# Recognition of a Bacterial Ferredoxin by a Nanobody

The target was a bacterial ferredoxin, a member of a family of small iron–sulfur electron carriers.

Target sequence: MARGQNEFTTDPKSKVKIKVINELCISAGTCIIKAPGTFDLDEAGIAYVKDGTWDDALDIIEAAKSCPTTAIIIEDMNGNQIWPAKKE

Starting nanobody: QVQLQESGGGLVQAGGSLRLSCAASGTTVSDNPTGWYRQAPGKEREFVAAINEVGSTEYADSVKGRFTISRDNAKNTVYLQMNSLKPEDTAVYYCAVIDWSTEYYEYRKYWGQGTQVTVSS

Predicted starting complex, target first:
């Protein structure tokens, strides 16, 4: 599995945790458009998190919101859910 | 209990239009990603279109420009407007919802029973 697939990963600059839920990914590529420094597609067309310097946290969150199946989960560094929004 | 009921399928000549509906109960289409998938005989089920909680949409390349997904939150219903239909669009069309639990990161995927779309040449 590539970085961030079905498993949280993090970067010191962006200060968020990212997990891609592989089974929900439809290879739409919207996250790459929104956060090209953070996301790419693997050979199967599933989003993964790139090595190196990520985009800023706000861009990463907007990339996650652009996924039409909500396949990308974002937490802060304390493990609090940022996206998808927690239901009350 | 989450239930999805598709409707609007039928027989149509190539070049025609149909609108599919997916009425949901036990879940809320405004709060959960919803999409359309299709399965032709002898083929794997494939993605057609989806819309998420914030209104972001995406389409399979094969339907882009011809199909439009939308929703009516008051009716708790998702639609697929299918224009310029081709024989290749012949399939059973399924509605699906990804229902996010109040539990930490839990979700369940629910499917409708499907509606047949047949496009004659």
């Amino acid at each position: 599995m590539a970085r961030g697939q079905n498993e949280f990963t993090t970067d010191p600059k962006s200060k968020v945790k990212i997990k891609v839920i592989n089974e929900l990914c439809i290879s739409a590529g919207t996250c790459i458009i929104k956060a090209p420094g953070t996301f790419d597609l693997d050979e199967a067309g599933i989003a993964y998190v790139k090595d190196g310097t990520w985009d800023d946290a706000l861009d990463i969150i907007e990339a996650a919101k652009s996924c039409p199946t909500t396949a990308i989960i974002i937490e802060d560094m304390n493990g609090n859910q940022i996206w998808p929004a927690k239901k009350e | 209990q989450v239930q999805l009921q598709e409707s609007g399928g039928g027989l149509v000549q190539a070049g025609g239009s149909l609108r599919l509906s997916c009425a949901a109960s036990g879940t809320t289409v405004s709060d959960n990603p919803t999409g359309w998938y299709r399965q032709a005989p002898g083929k794997e089920r494939e993605f057609v279109a989806a819309i998420n909680e914030v209104g972001s949409t995406e389409y399979a390349d094969s339907v882009k420009g011809r199909f439009t997904i939308s929703r009516d939150n008051a009716k708790n219903t998702v639609y697929l407007q299918m224009n310029s239909l081709k024989p290749e669009d012949t399939a059973v069309y399924y509605c699906a919802v990804i229902d996010w639990s109040t539990e930490y990161y839990e979700y369940r995927k629910y499917w409708g029973q499907g509606t047949q779309v047949t496009v004659s040449s």

The site consisted largely of target loops, including Ile26–Ala28, Cys67–Thr70 and residues near the C-terminus, together with short helical segments and the Ile73–Glu75 strand. Numbering runs sequentially along each chain and follows no antibody scheme. All structures and effects described here were computed, not measured. Each variant was compared with the baseline, the best design up to that point.

## 1. Asn32→Arg/Ile98→Lys/Tyr107→Arg

Our calculations indicated that Asn32→Arg/Ile98→Lys/Tyr107→Arg disfavored complex formation. Originally, Asn32 hydrogen-bonded to target Lys87, Ile98 lay against target Leu24 and Thr69, and Tyr107 covered target Ile21, Glu23 and Leu24, hydrogen-bonding to the glutamate. The variant could not be placed reliably. Positive charges may have suited this partly nonpolar surface poorly, although no single edit could be blamed.

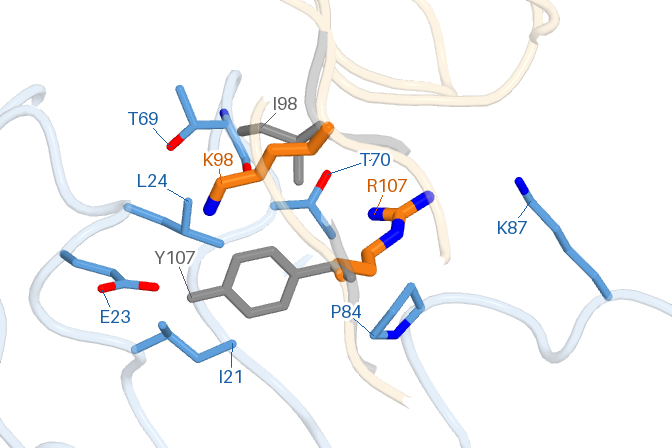
Tyr107→Arg and Ile98→Lys overlaid on the earlier pose near target Glu23, Leu24 and Thr69, with old side chains gray, new ones orange and target residues blue. These views use one predicted model apiece and draw its polar contacts as dashes; the text follows the consensus of the predictions, so the two can differ.

## 2. Tyr104→Arg

Against the target, Tyr104→Arg made for a better predicted binder. This CDR3 tyrosine had made no lasting contact, whereas arginine formed a salt bridge with target Glu75 and a hydrogen bond to the backbone of target Gly79. Its long, positive side chain apparently reached partners that tyrosine had left unused. Binder Trp100 also gained contact with target Lys87. The variant became the baseline.

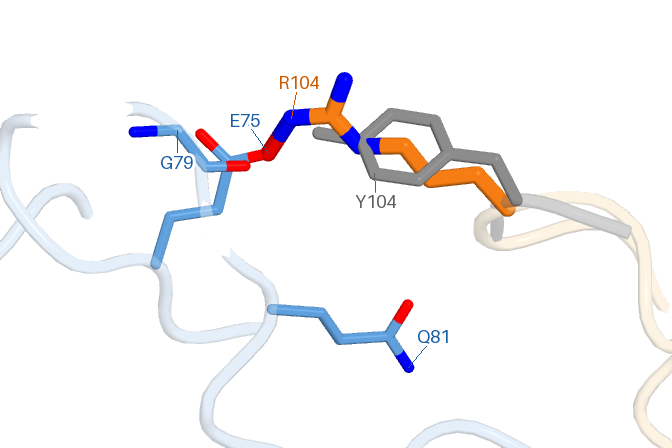
Tyr104→Arg beside target Glu75, Gly79 and Gln81.

## 3. Tyr105→Gly

With Tyr105→Gly, the binder was predicted to hold the target far less firmly. The CDR3 tyrosine had rested on target Phe8, Ile73, Glu75 and Gln81 and hydrogen-bonded to Glu75. Glycine left no dependable binding arrangement, suggesting that the ring had served as an anchor.

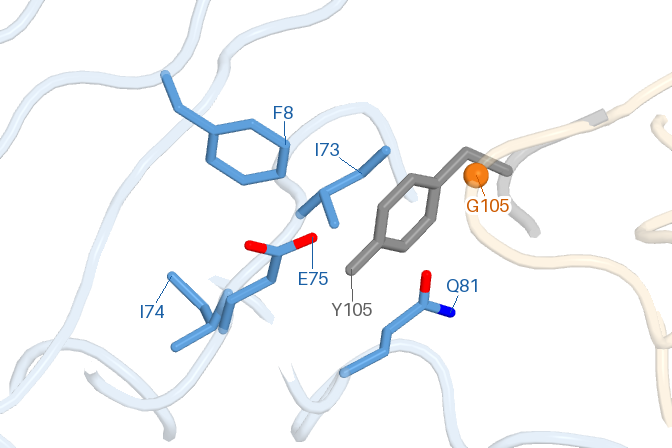
Tyr105→Gly beside target Phe8, Ile73, Glu75 and Gln81.

## 4. Glu53→Ala/Thr57→Leu/Trp100→Arg

Glu53→Ala/Thr57→Leu/Trp100→Arg was expected to weaken the complex greatly. Glu53 had hydrogen-bonded to target Thr70 and touched target Trp83, while Thr57 only grazed target Pro68. Trp100 had nestled among target Ile21, Leu24, Thr70, Pro84 and Lys87. No credible pose emerged. Exchanging that broad ring for a charge was a plausible cause, but the edits were not separated.

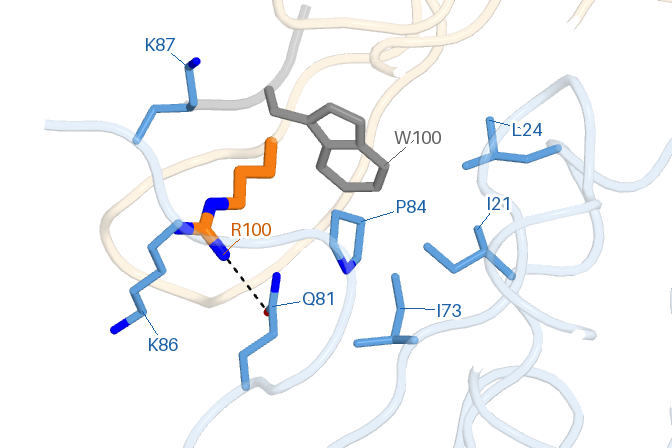
Trp100→Arg among target Ile21, Leu24, Pro84 and Lys87.

## 5. Arg104→Thr

Following Arg104→Thr, the modelled complex was less stable. Threonine merely brushed target Gln81, losing the links to target Glu75 and Gly79, and binder Trp100 lost contact with target Lys87. A short, neutral side chain apparently could not replace arginine's reach and charge.

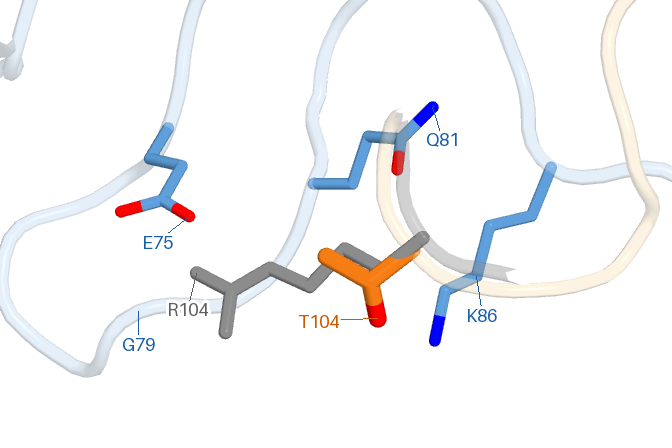
Arg104→Thr beside target Glu75, Gly79 and Gln81.

## 6. Arg104→Ser

Our calculations indicated that Arg104→Ser disfavored association with the target. Serine lost the same contacts as threonine and likewise only skimmed target Gln81. Because serine is unbranched, the shared penalty pointed to the missing arginine interactions rather than crowding by threonine's methyl group. Arg104 stayed.

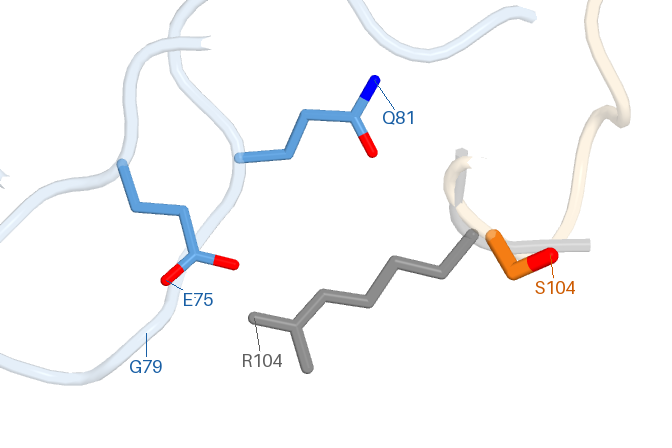
Arg104→Ser beside target Glu75, Gly79 and Gln81.

## 7. Asn52→Ser

Asn52→Ser made for a far worse predicted binder. In CDR2, asparagine had hydrogen-bonded to the backbone of target Lys65 and Cys67 while lying against target Pro68. With serine, the binding geometry became uncertain. Backbone partners have little freedom to move, so the shorter hydroxyl probably could not stand in for the amide.

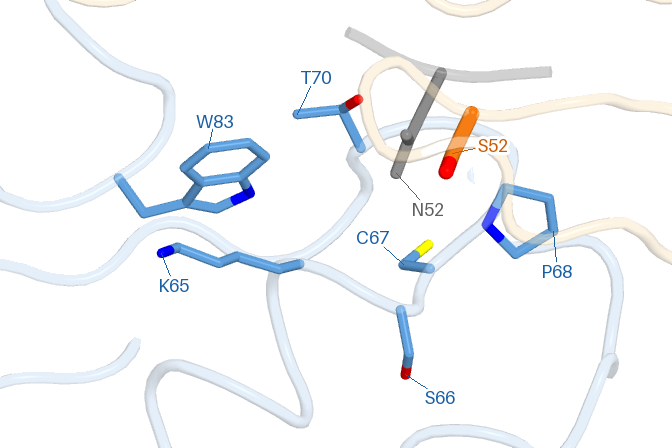
Asn52→Ser beside target Lys65, Cys67 and Pro68.

## 8. Glu58→Tyr

With Glu58→Tyr, the binder was computed to hold the target much more firmly. This CDR2 glutamate had lain against target Ala28 and Pro68 without a charged partner. Tyrosine kept both contacts and added target Ile26. An aromatic ring likely suited this nonpolar patch better than a carboxylate, which is costly to strip of water. The edit was carried forward.

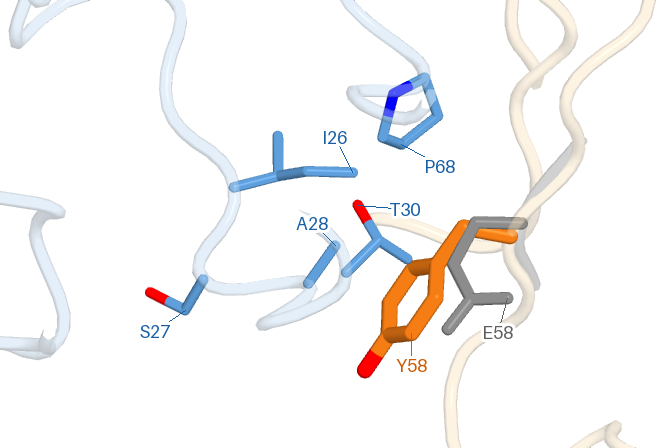
Glu58→Tyr beside target Ile26, Ala28 and Pro68.

## 9. Glu53→Gln/Asp99→Asn/Tyr105→Trp

Glu53→Gln/Asp99→Asn/Tyr105→Trp was expected to strengthen the complex. Gln53 preserved the contacts with target Thr70 and Trp83, whereas Asn99 gave up a salt bridge to target Lys87. Trp105 retained tyrosine's contacts, including the hydrogen bond to target Glu75, and extended to target Ile74, Trp83 and Pro84. Nearby, binder Thr102 gained contact with target Lys87, while binder Trp100 lost packing against that lysine and target Leu24. This variant alone could not apportion the credit, and all three edits entered the baseline.

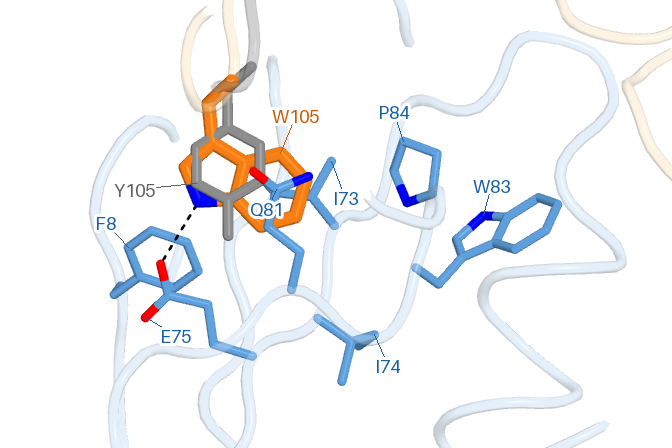
Tyr105→Trp among target Phe8, Ile73, Ile74, Glu75, Trp83 and Pro84.

## 10. Ser101→Asp

Following Ser101→Asp, the predicted complex was far less stable. The CDR3 serine had lightly touched target Lys87, but aspartate made no persistent contact despite its complementary charge. That lysine lost its hydrogen bonds to binder Asn32 and the Trp100 backbone, along with its contact with binder Thr102, and touched binder Asp31 instead. The added charge may have disturbed an established network.

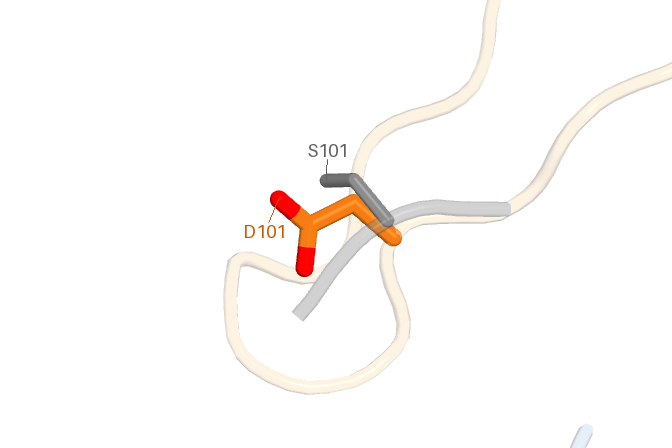
Ser101→Asp, with no target residue near enough to be drawn.

## 11. Ser56→Asp/Trp105→Ser/Tyr107→Phe

Our calculations indicated that Ser56→Asp/Trp105→Ser/Tyr107→Phe strongly disfavored complex formation. The edits replaced a serine bonded to the backbone of target Lys65, removed the ring spanning target Phe8, Ile73 and Pro84, and deleted the hydroxyl bonded to target Glu23. No trustworthy pose resulted. Losing the ring at 105 might have sufficed, given variant 3, but the individual costs remained unknown.

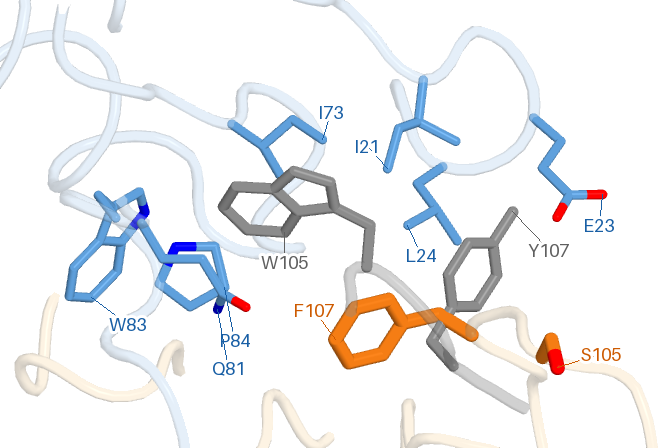
Trp105→Ser and Tyr107→Phe overlaid on the earlier pose near target Glu23, Leu24, Ile73 and Trp83.

## 12. Tyr58→Val

Against the target, Tyr58→Val made for a much poorer predicted binder. Valine still touched target Ala28 and Pro68 but, like the original glutamate, missed target Ile26. Nonpolar character alone thus seemed insufficient, and the ring's reach probably mattered.

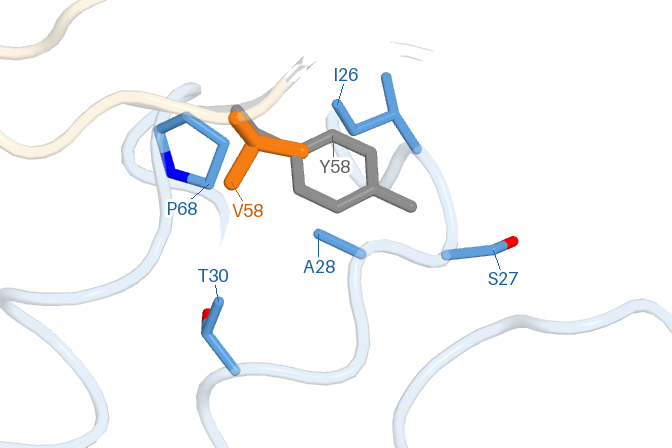
Tyr58→Val beside target Ile26, Ala28 and Pro68.

## 13. Ala50→Ile

With Ala50→Ile, the binder was predicted to hold the target about as firmly. Both side chains at this CDR2 position touched only target Pro68. Binder Ser56 shifted its hydrogen bond from the backbone of target Lys65 to that of Ser66, and binder Gln53 lost packing against target Thr70. The extra bulk appeared tolerated but unproductive, and alanine was kept.

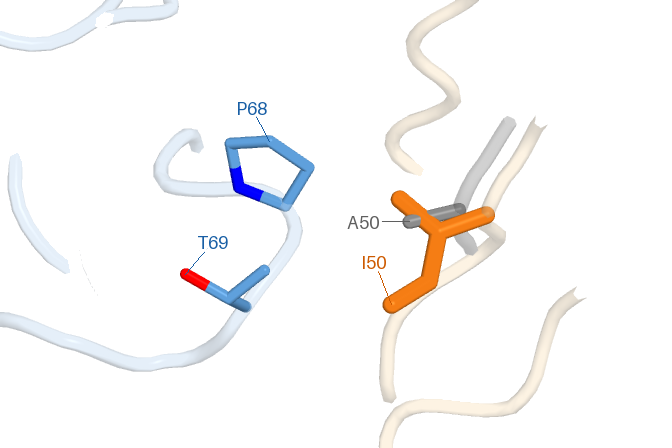
Ala50→Ile beside target Pro68 and Thr69.

## 14. Trp105→Gly

Trp105→Gly was expected to weaken the complex severely. Glycine removed the ring that had covered target Phe8, the Ile73–Glu75 strand, Gln81, Trp83 and Pro84, and the variant found no convincing pose. As in variant 3, the interface seemed to depend on filling this space.

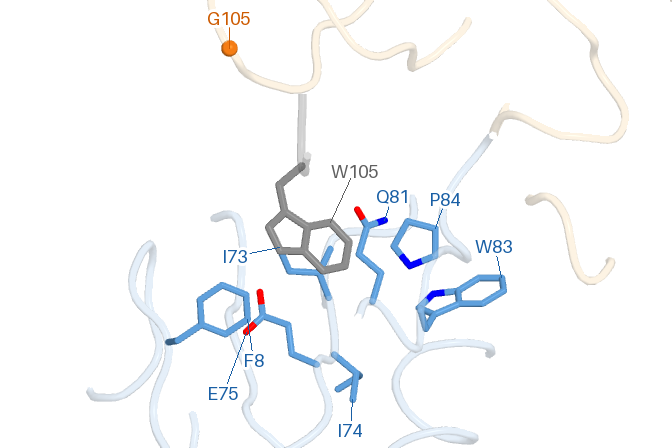
Trp105→Gly overlaid on the earlier pose near target Phe8, Ile73, Glu75 and Trp83.

## 15. Trp105→Tyr

Following Trp105→Tyr, the modelled complex was less stable. Tyrosine maintained the hydrogen bond to target Glu75 but no longer reached target Ile74, Trp83 or Pro84, although binder Trp100 regained target Leu24. This reversal isolated one edit of variant 9 and showed that tryptophan contributed, probably through its larger surface.

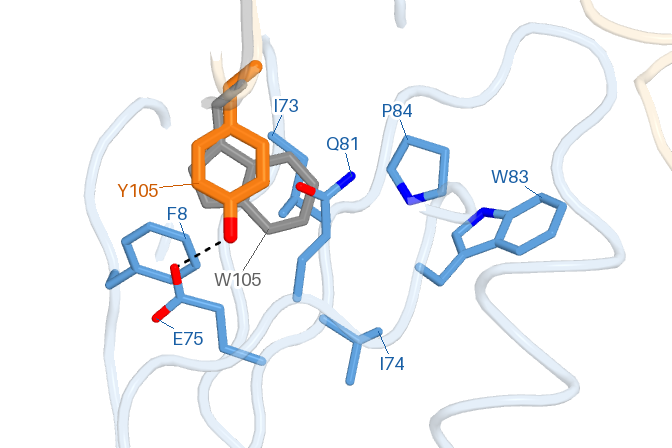
Trp105→Tyr among target Phe8, Ile73, Ile74, Glu75, Trp83 and Pro84.

## 16. Tyr107→Pro

Our calculations indicated that Tyr107→Pro strongly disfavored binding. Proline still touched target Ile21 and Leu24 but lost all contact with target Glu23. Farther away, target Lys87 exchanged binder Asn32, Trp100 and Thr102 for a salt bridge with binder Asp31, and binder Pro33 met target Thr70. These distant shifts suggested that proline's constrained backbone had also reshaped CDR3.

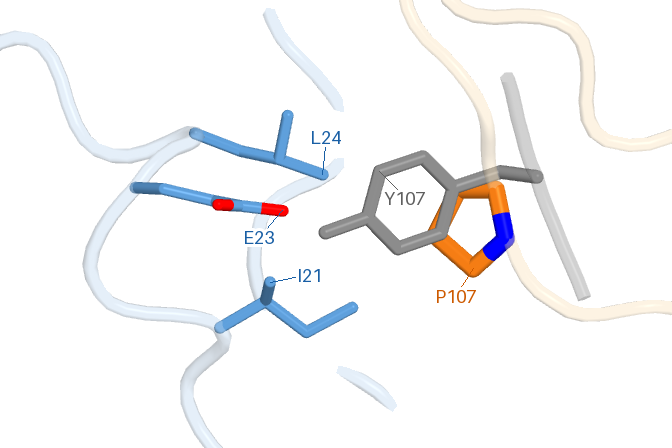
Tyr107→Pro beside target Ile21, Glu23 and Leu24.

## The resulting design

Variant 9 was the best overall, carrying Glu53→Gln/Glu58→Tyr/Asp99→Asn/Tyr104→Arg/Tyr105→Trp. It was predicted to bind far better than the starting nanobody, with a confidently modelled interface.

Final nanobody: QVQLQESGGGLVQAGGSLRLSCAASGTTVSDNPTGWYRQAPGKEREFVAAINQVGSTYYADSVKGRFTISRDNAKNTVYLQMNSLKPEDTAVYYCAVINWSTERWEYRKYWGQGTQVTVSS

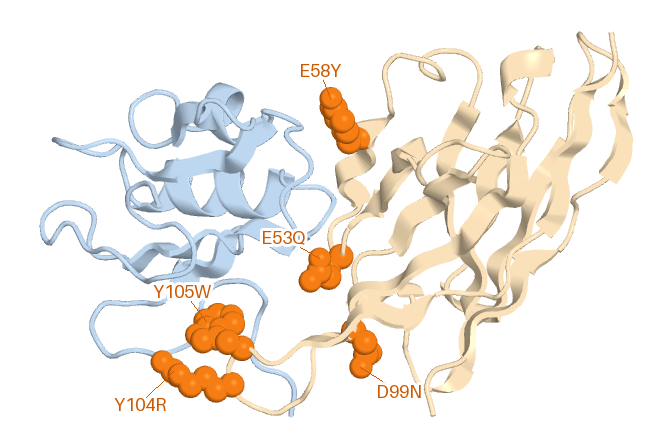
The final complex, with the target pale blue, the binder pale orange and side chains that differ from the start as orange spheres.

## What this ferredoxin wants from a binder

The predictions favored broad aromatic side chains supported by well-placed polar groups. In CDR3, they preferred tryptophan at 105, over target Phe8, Ile73 and Trp83; arginine at 104, reaching target Glu75 and Gly79; and tyrosine at 107, meeting target Glu23. In CDR2, they preferred tyrosine at 58, spanning target Ile26 to Pro68, and asparagine at 52, bonded to the target backbone. Binder Ile98 and Trp100 also covered nonpolar surface, but were changed only in combinations.

The predictions argued against shrinking residues 52, 58, 104 or 105, placing proline at 107, or introducing aspartate at 101. Added bulk at 50 brought nothing. Charge was favored where it met a partner directly, and two of the largest losses coincided with disruption of the network around target Lys87.